# Editing a minibinder against a Flavobacteriales transcriptional regulator

The target, a putative DNA-binding transcriptional regulator from Flavobacteriales: MAKKGRLSKDELLEKQELAKLIYLTEDITQKELSERTGVTEKTISKWIEEEGWAKLKRNIPLTRDELLSSWYDELAELKEFIKKKPVGQRFADFKEAQLRRSLLKDIAVLEHDSGIPGTVDVMTAFVKFIRRSDLQNAKEISHLADAFIKYKIRG

The starting design, a 68-residue minibinder: SRRRRRRLREEAEYLKAVVKFFASLEEDAEEALENGEQDEEELEEYLAEVRAPKTYYRNRLRAVVDEL

Here is the predicted structure of the unmutated complex.
């Protein structure tokens, strides 16, 4: 039984999905991505351009960041407006308190929707599994996690 | 500046996740100790090793929030 053609196409599609995942989740050069996937740099560059991976990588963080920044700017403006009220009256009125509450609620929803809470839950479950199976490995993983976090904060 | 405040807010969000991660590991280890799941001395060492980064990042988070 011959399974030619479709297997080669399927294998290329798998490499494309792997390359996309790595590109979107890591700070990686096209050369490094080519080496890890076994796909030429020319093909990687073609996929990034034609499939819009650079735009996808930028737009989600930028769009979210722009919206959050806008809401934080509104809060800052409201804070300054309240501060400029006459002494003894420097507190939010009913409408201002409602606006503040609404902005804080919107910020909380969007920050929660970032996927970070779900990622933390998955990683926590992974380390809990390791602890139960091999406590020494859990110790080593916790040290590596701390080192990685410090590296990310510095760089 | 607006650029600096954006970076601070992004750092705060990241640090909140980091604190939650280590706090969850701390809670898990405390429960394991209470339940006698593994060697007590080794669990105490693990607990200390997750508490230290939790405290460090919590203090870092407080400093970042204070600058906002």
């Amino acid at each position: 039984m011959a399974k030619k053609g479709r297997l080669s196409k399927d294998e290329l599609l798998e490499k494309q999905e792997l390359a996309k995942l790595i590109y979107l989740t890591e700070d990686i050069t096209q050369k490094e991505l080519s080496e890890r996937t076994g796909v030429t740099e020319k093909t990687i560059s073609k996929w990034i351009e034609e499939e819009g991976w650079a735009k996808l990588k930028r737009n989600i963080p930028l769009t979210r960041d722009e919206l959050l920044s806008s809401w934080y700017d509104e809060l800052a403006e409201l804070k300054e407006f309240i501060k400029k009220k006459p002494v003894g009256q420097r507190f939010a009125d009913f409408k201002e308190a409602q606006l503040r509450r609404s902005l804080l609620k919107d910020i909380a929803v969007l920050e929660h929707d970032s996927g970070i809470p779900g990622t933390v839950d998955v990683m926590t479950a992974f380390v809990k599994f390791i602890r139960r199976s091999d406590l020494q490995n859990a110790k080593e993983i916790s040290h590596l996690a701390d080192a990685f976090i410090k590296y990310k904060i510095r760089g | 500046s607006r650029r600096r405040r954006r970076r601070l807010r992004e750092e705060a969000e990241y640090l909140k996740a980091v604190v939650k991660f280590f706090a969850s590991l701390e809670e898990d280890a405390e429960e394991a100790l209470e339940n006698g799941e593994q060697d007590e001395e080794e669990l105490e060492e693990y607990l200390a090793e997750v508490r230290a980064p939790k405290t460090y990042y919590r203090n870092r988070l407080r400093a970042v929030v204070d600058e906002l």

The site lay mainly on the target's C-terminal helices. There, hydrophobic residues including Val120, Met123, Val127, Leu135 and Ile149 sat among charged ones such as Arg131, Lys139 and Asp146, while an earlier helix contributed Asp65, Tyr72 and Asp73. The binder met this surface with two helices and their connecting loop. All structures and binding effects described here came from computation, not experiment.

Each variant carried one edit to the binder and was compared with the current lead, initially the starting design.

## 1. K16Q

Lys16, in the binder's first helix, had no steady target contact. K16Q was predicted to leave the binder about as potent as the current lead, and was not kept. The binder repositioned, with Gln16 touching target Ile22 and hydrogen-bonding to target Glu26, but these contacts brought no evident advantage.

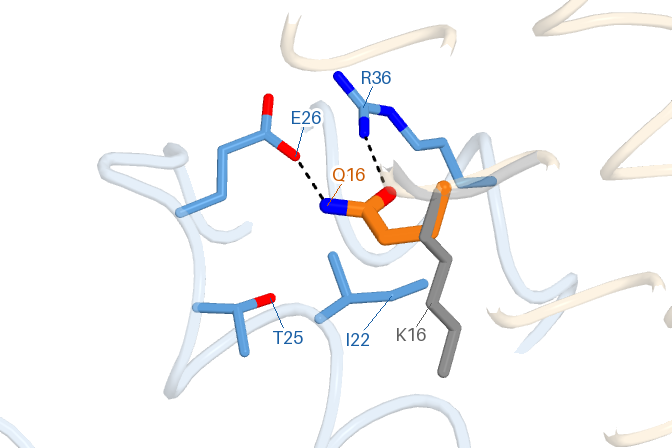
K16Q near target Ile22 and Glu26, with the old binder laid onto the new pose, the old side chain gray, the new one orange and target residues blue. Each close-up shows one of several predicted models, with close polar atoms joined by dashes; some don't hold up in repeat predictions, and the text doesn't count them.

## 2. R5H

Arg5, early in the first helix, formed a salt bridge with target Asp73. In the model, R5H seemed neutral for binding, so the lead stood. The shorter, mostly uncharged histidine found no steady partner, suggesting that this peripheral ion pair was dispensable.

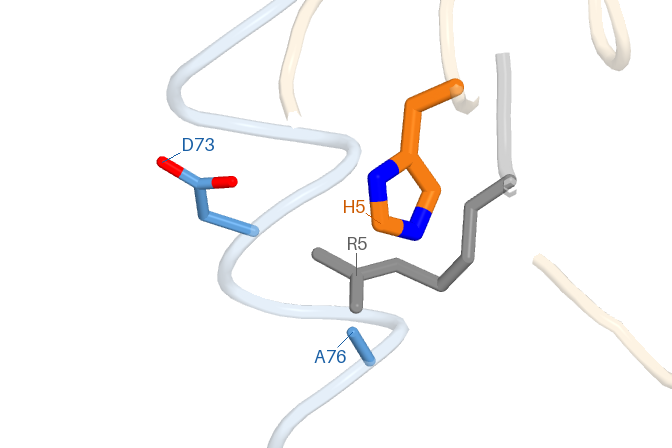
R5H beside target Asp73 and Ala76.

## 3. R9I

One turn along, binder Arg9 lay against target Tyr72. R9I was expected to make binding neither stronger nor weaker, and was set aside. The pose changed and Ile9 only grazed target Leu67, so the arginine's contact was probably not essential.

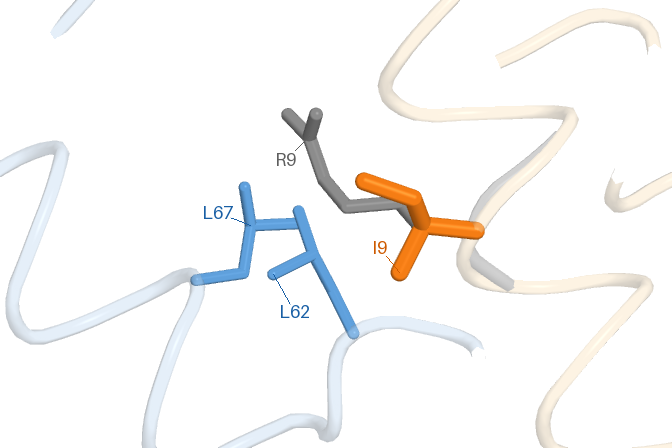
R9I in overlaid designs, with target Leu62 and Leu67.

## 4. E13D

Binder Glu13, also in the first helix, sat near the like charge of target Glu111. Between the current lead and the E13D variant, neither was predicted to bind better, and glutamate stayed. The shorter aspartate had no steady contact, so any repulsion it relieved was presumably minor.

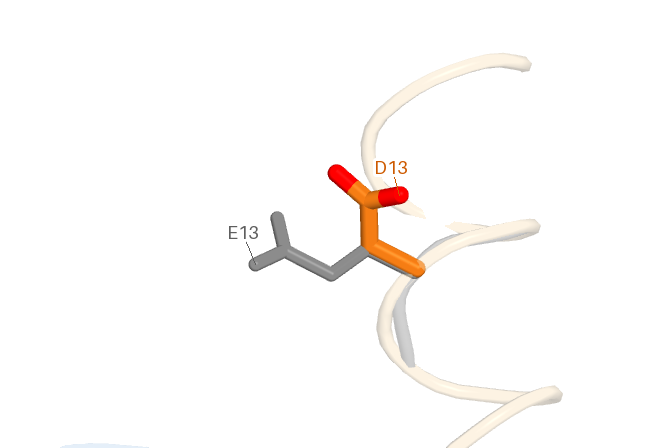
E13D in overlaid designs, with no target residue close enough to draw.

## 5. F22G

Phe22, in the binder's first helix, rested on target Asp146 and Ile149. F22G left predicted potency about the same and was not adopted. Glycine made no steady contact, but binder Glu13, Tyr14 and Val18 gained packing against target Ile153, Lys150 and Asp146, respectively, which may have offset the missing ring.

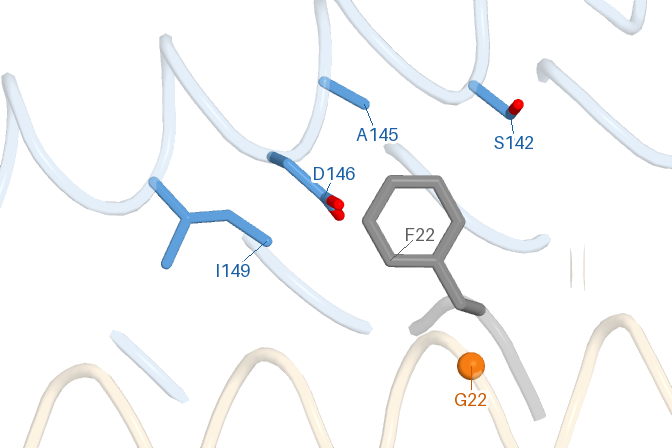
F22G opposite target Ser142, Asp146 and Ile149.

## 6. F22Y

F22Y added a hydroxyl to that same ring beside target Asp146 and Ile149. In the model it helped binding, and this variant became the current lead.

Tyr22 both touched and hydrogen-bonded to target Asp146. Binder Tyr14 also gained a hydrogen bond to that aspartate and packing on target Lys150, while binder Phe21 reached target Ser142. Binder Glu49 lost its hydrogen bond to target His143. A carboxylate is a good acceptor, and supplying it with donors probably suited it better than a bare phenyl ring had.

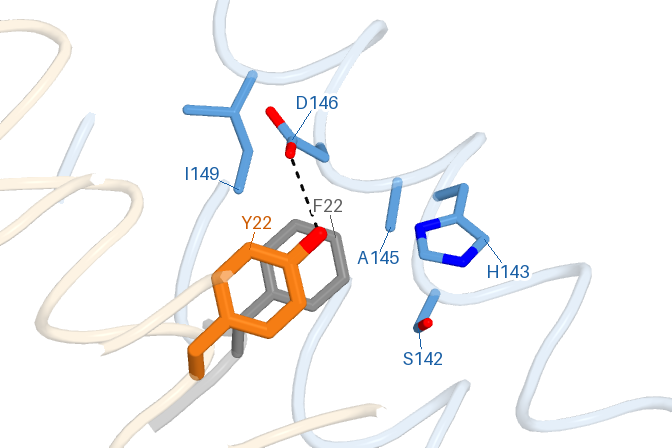
F22Y with target Ser142, Asp146 and Ile149.

## 7. L25K

Binder Leu25, further along the first helix, packed against target Val127. L25K was expected to make binding far weaker, and was rejected. No reliable pose emerged, so the new contacts were unknown. A likely reason was the cost of putting a positive charge on a hydrophobic patch near target Lys128.

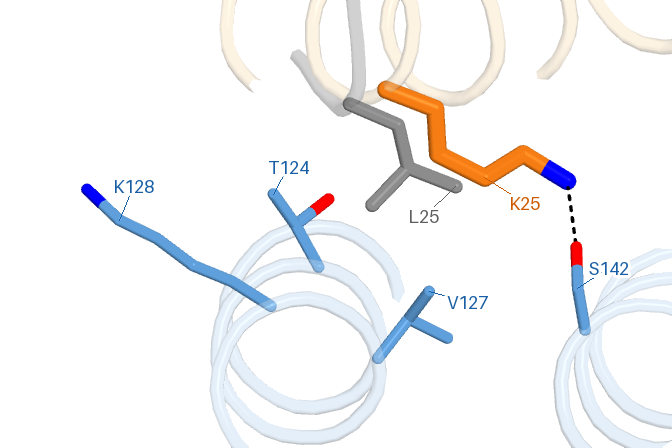
L25K with target Thr124, Val127 and Lys128.

## 8. D28E

Asp28, late in the binder's first helix, touched target Lys128 and formed a salt bridge with target Arg131. Of the current lead and the D28E variant, the lead was the better predicted binder, and it stayed. Yet Glu28 kept both partners and added a salt bridge to target Arg132. The contacts did not explain the decline, though the longer side chain may have cost more to immobilize.

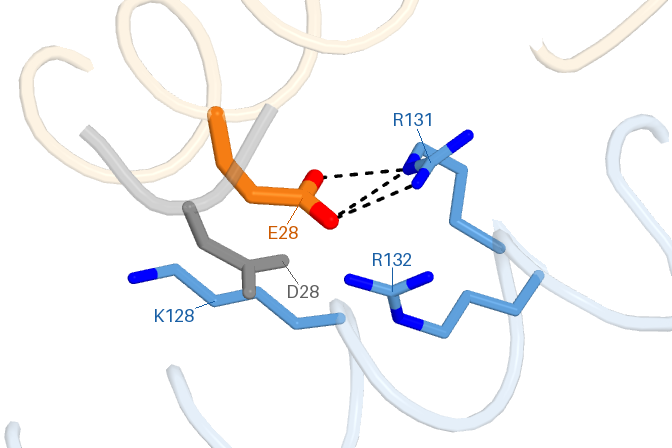
D28E among target Lys128, Arg131 and Arg132.

## 9. F21N

Phe21, in the binder's first helix, nestled among target Met123, Thr124, Val127, Ser142, Ala145 and Ile149. F21N made the binder far less potent in the prediction and was discarded. Asn21 touched only target Val120, the pose moved, and binder Tyr22 lost its hold on target Asp146. A small polar amide apparently could not replace the ring in this largely nonpolar pocket.

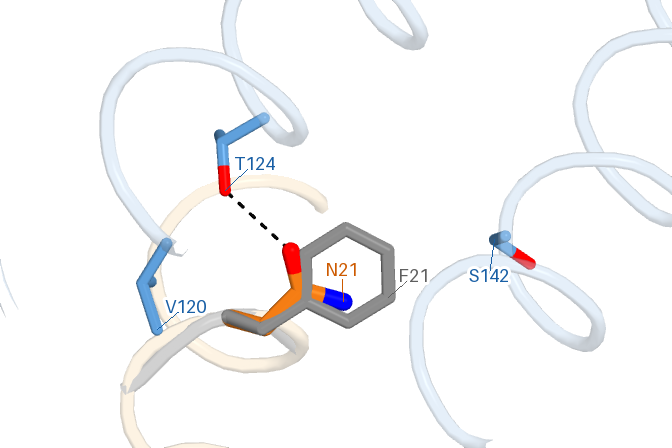
F21N in overlaid designs, with target Val120, Thr124 and Ser142.

## 10. Y22Q

Binder Tyr22 packed against target Asp146 and hydrogen-bonded to it. Y22Q seemed neutral for modelled binding, so tyrosine remained. Gln22 preserved the hydrogen bond, although binder Tyr14 lost its own to the same aspartate. With glycine matching phenylalanine and glutamine matching tyrosine, a donor appeared to matter more here than a ring.

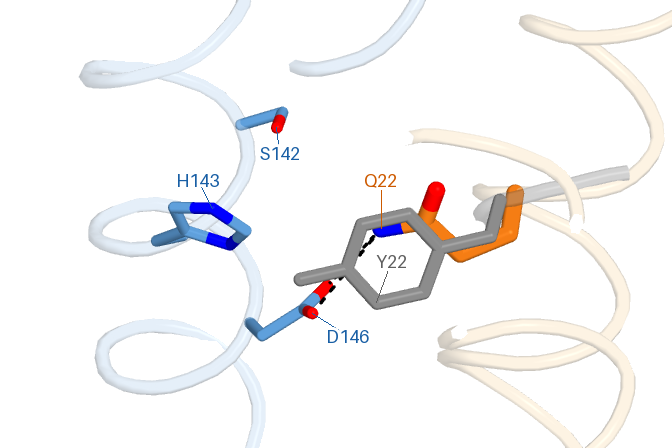
Y22Q with target Ser142, His143 and Asp146.

## 11. Q38N

Gln38, in the binder's loop, hydrogen-bonded to target Arg131 and to the backbone of both Arg131 and Arg132, also packing on the latter. Q38N was expected to change binding little, and was not retained. The pose shifted, and Asn38 kept only the bonds to Arg131, while binder Glu49 gained a salt bridge with target Lys139. The shorter amide perhaps preserved what mattered most.

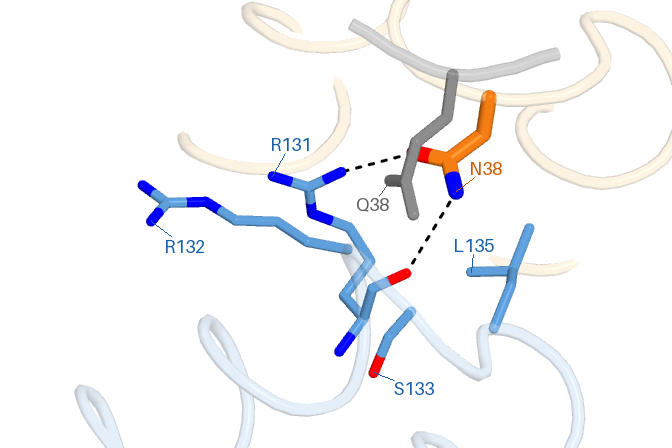
Q38N beside target Arg131, Arg132 and Leu135.

## 12. D39P

The binder's next loop residue, Asp39, had no steady target contact. Of the current lead and the D39P variant, the better predicted binder was the variant, which took over as lead. Pro39 had no steady contact either, so contacts offered no explanation. Proline restricts the backbone and may have steadied the loop that presented Glu37 and Gln38 to target Arg131.

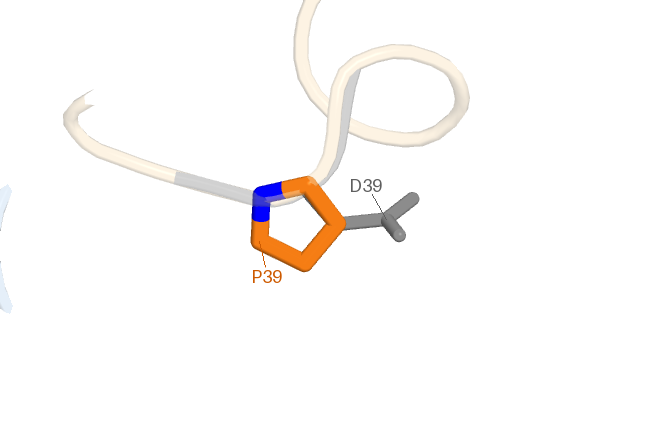
D39P in overlaid designs, with no target residue in drawing range.

## 13. R7E

Arg7, in the binder's first helix, had no regular partner on the target. R7E left the binder equally potent in the prediction and was not carried forward. Glu7 likewise made no steady contact, which was probably why the charge reversal was tolerated.

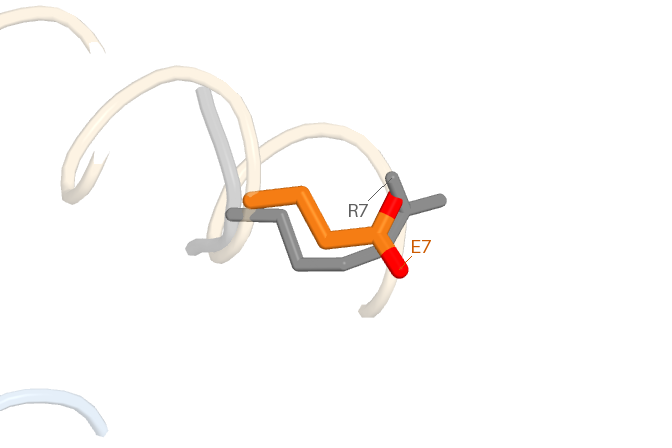
R7E in overlaid designs, with no target residue near enough to show.

## 14. A17M

Binder Ala17, midway along the first helix, lightly brushed target Ile116, Val120 and Ile149. In the model, A17M hurt binding, so alanine stayed. Met17 packed against target Ile116, Pro117 and Val120, but binder Lys20 lost its contact with that valine. The larger side chain may have crowded an already close fit.

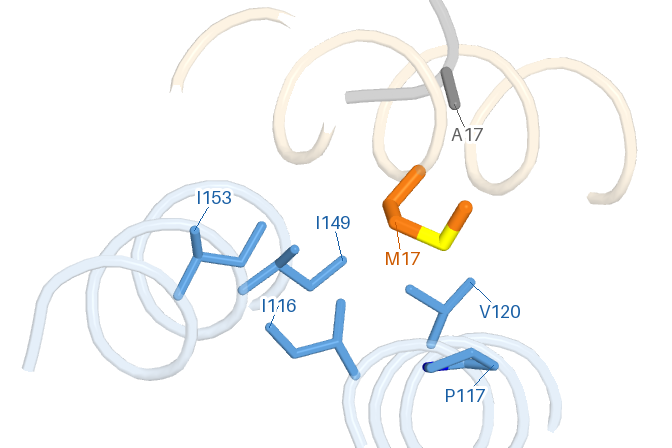
A17M among target Ile116, Pro117, Val120 and Ile149.

## 15. L43W

Leu43, early in the binder's second helix, lay against target Leu135. L43W was expected to weaken binding greatly and was dropped. The complex could not be modelled with confidence. The bulky indole plausibly did not fit where the loop and second helix closed around the target leucine.

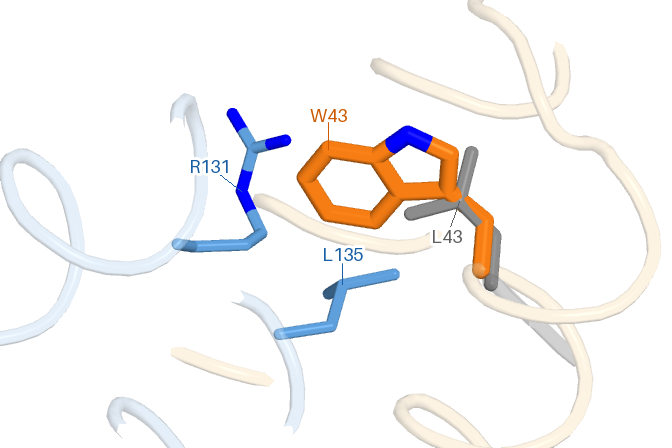
L43W laid onto the earlier design's pose, with target Arg131 and Leu135.

## 16. Y57H

Tyr57, in the binder's second helix, touched and hydrogen-bonded to target Asp146. Between the current lead and the Y57H variant, the prediction favored the variant, and it became the lead.

His57 only just reached that aspartate. Binder Val18 gained packing against it, while binder Tyr14 lost contact with target Ile153. These changes did not clearly explain the gain. With binder Tyr14 and Tyr22 already serving the carboxylate, a smaller ring may have eased crowding.

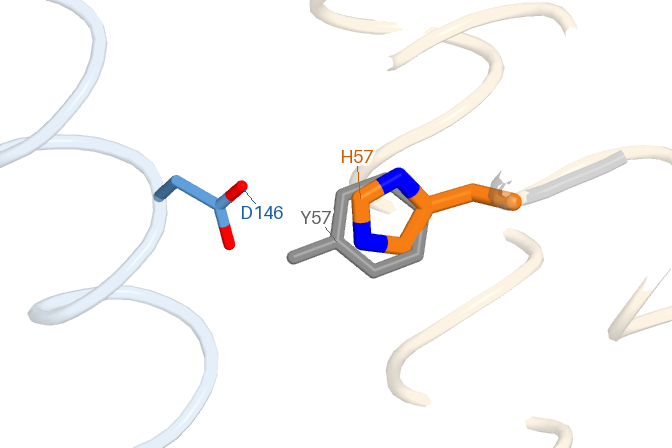
Y57H in overlaid designs, with target Asp146.

## 17. E49N

Glu49, in the binder's second helix, rested against target Lys139. E49N left predicted potency about level, and the lead was unchanged. Asn49 kept that packing, and binder Tyr14 regained target Ile153. The contact apparently did not need a negative charge.

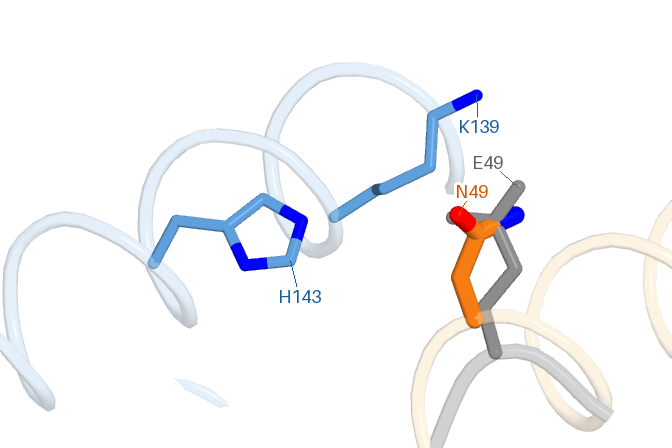
E49N near target Lys139 and His143.

## 18. L43T

L43T again replaced the binder leucine that packed on target Leu135. It seemed neutral for computed binding, and leucine was retained. Thr43 made only a glancing contact with the target leucine. Taken with tryptophan, this suggested that the position tolerated lost packing much better than added bulk.

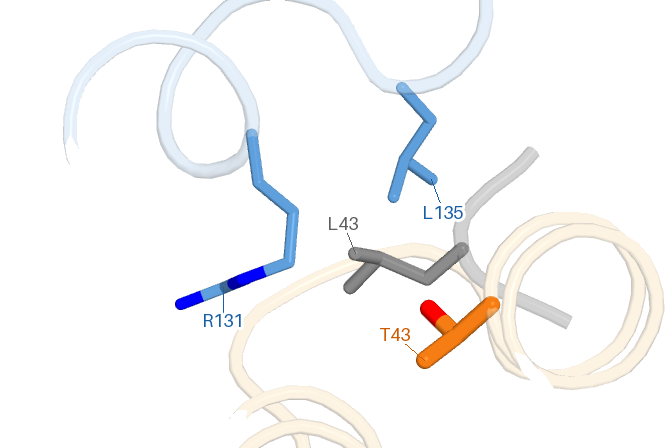
L43T with target Arg131 and Leu135.

## 19. R58Q

Arg58, in the binder's second helix, made no steady contact with the target. R58Q was expected to neither strengthen nor weaken binding, and was not kept. Gln58 also lacked a partner, consistent with a position outside the interface.

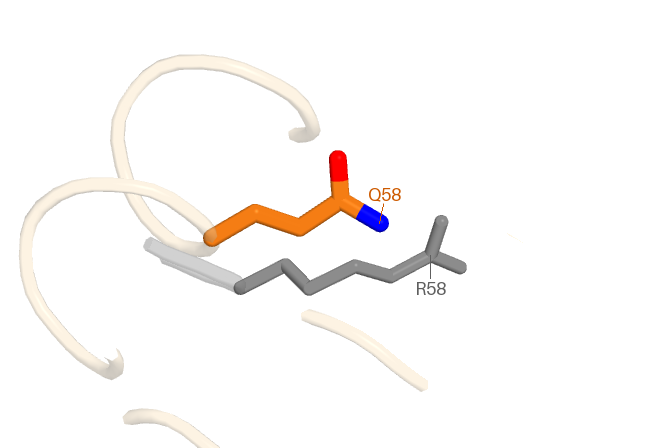
R58Q, with no target residue close enough to appear.

## The final design

The best design overall was the Y57H variant, which carried F22Y and D39P as well. It was predicted to bind far better than the starting design, with a confidently modelled interface.

Its sequence: SRRRRRRLREEAEYLKAVVKFYASLEEDAEEALENGEQPEEELEEYLAEVRAPKTYHRNRLRAVVDEL

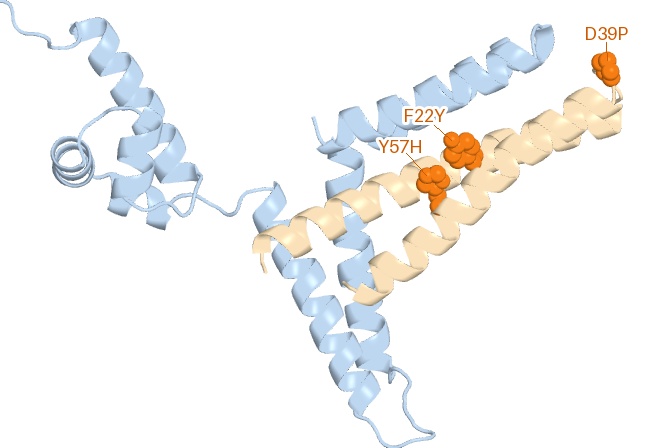
The whole final complex, with the target pale blue, the binder pale orange and the side chains that differ from the start as orange spheres.

## What this target wants from a binder

The predictions favored a hydrophobic core on the binder's first helix: a large nonpolar residue like Phe21 in the pocket around target Met123, Val127 and Ile149, Leu25 against target Val127, and a small residue at 17. Beside it, target Asp146 was best served by a hydrogen-bond donor at binder position 22, either tyrosine or glutamine. Binder Tyr14 supplied another in the final design, and histidine was preferred to tyrosine at 57.

Around target Arg131, the predictions favored aspartate over glutamate at binder position 28, accepted either amide at 38, and preferred proline at 39. Binder position 43 took leucine or threonine beside target Leu135. Binder Glu37, Glu45 and Tyr46 also engaged this region but were never varied, while positions 5, 7, 9, 13, 16, 49 and 58 each tolerated the one edit tried.

The edits to avoid, by these predictions, were those putting a small polar residue or a charge in the core at 21 or 25, or extra bulk at 17 or 43. Additional contacts alone were no assurance of stronger predicted binding.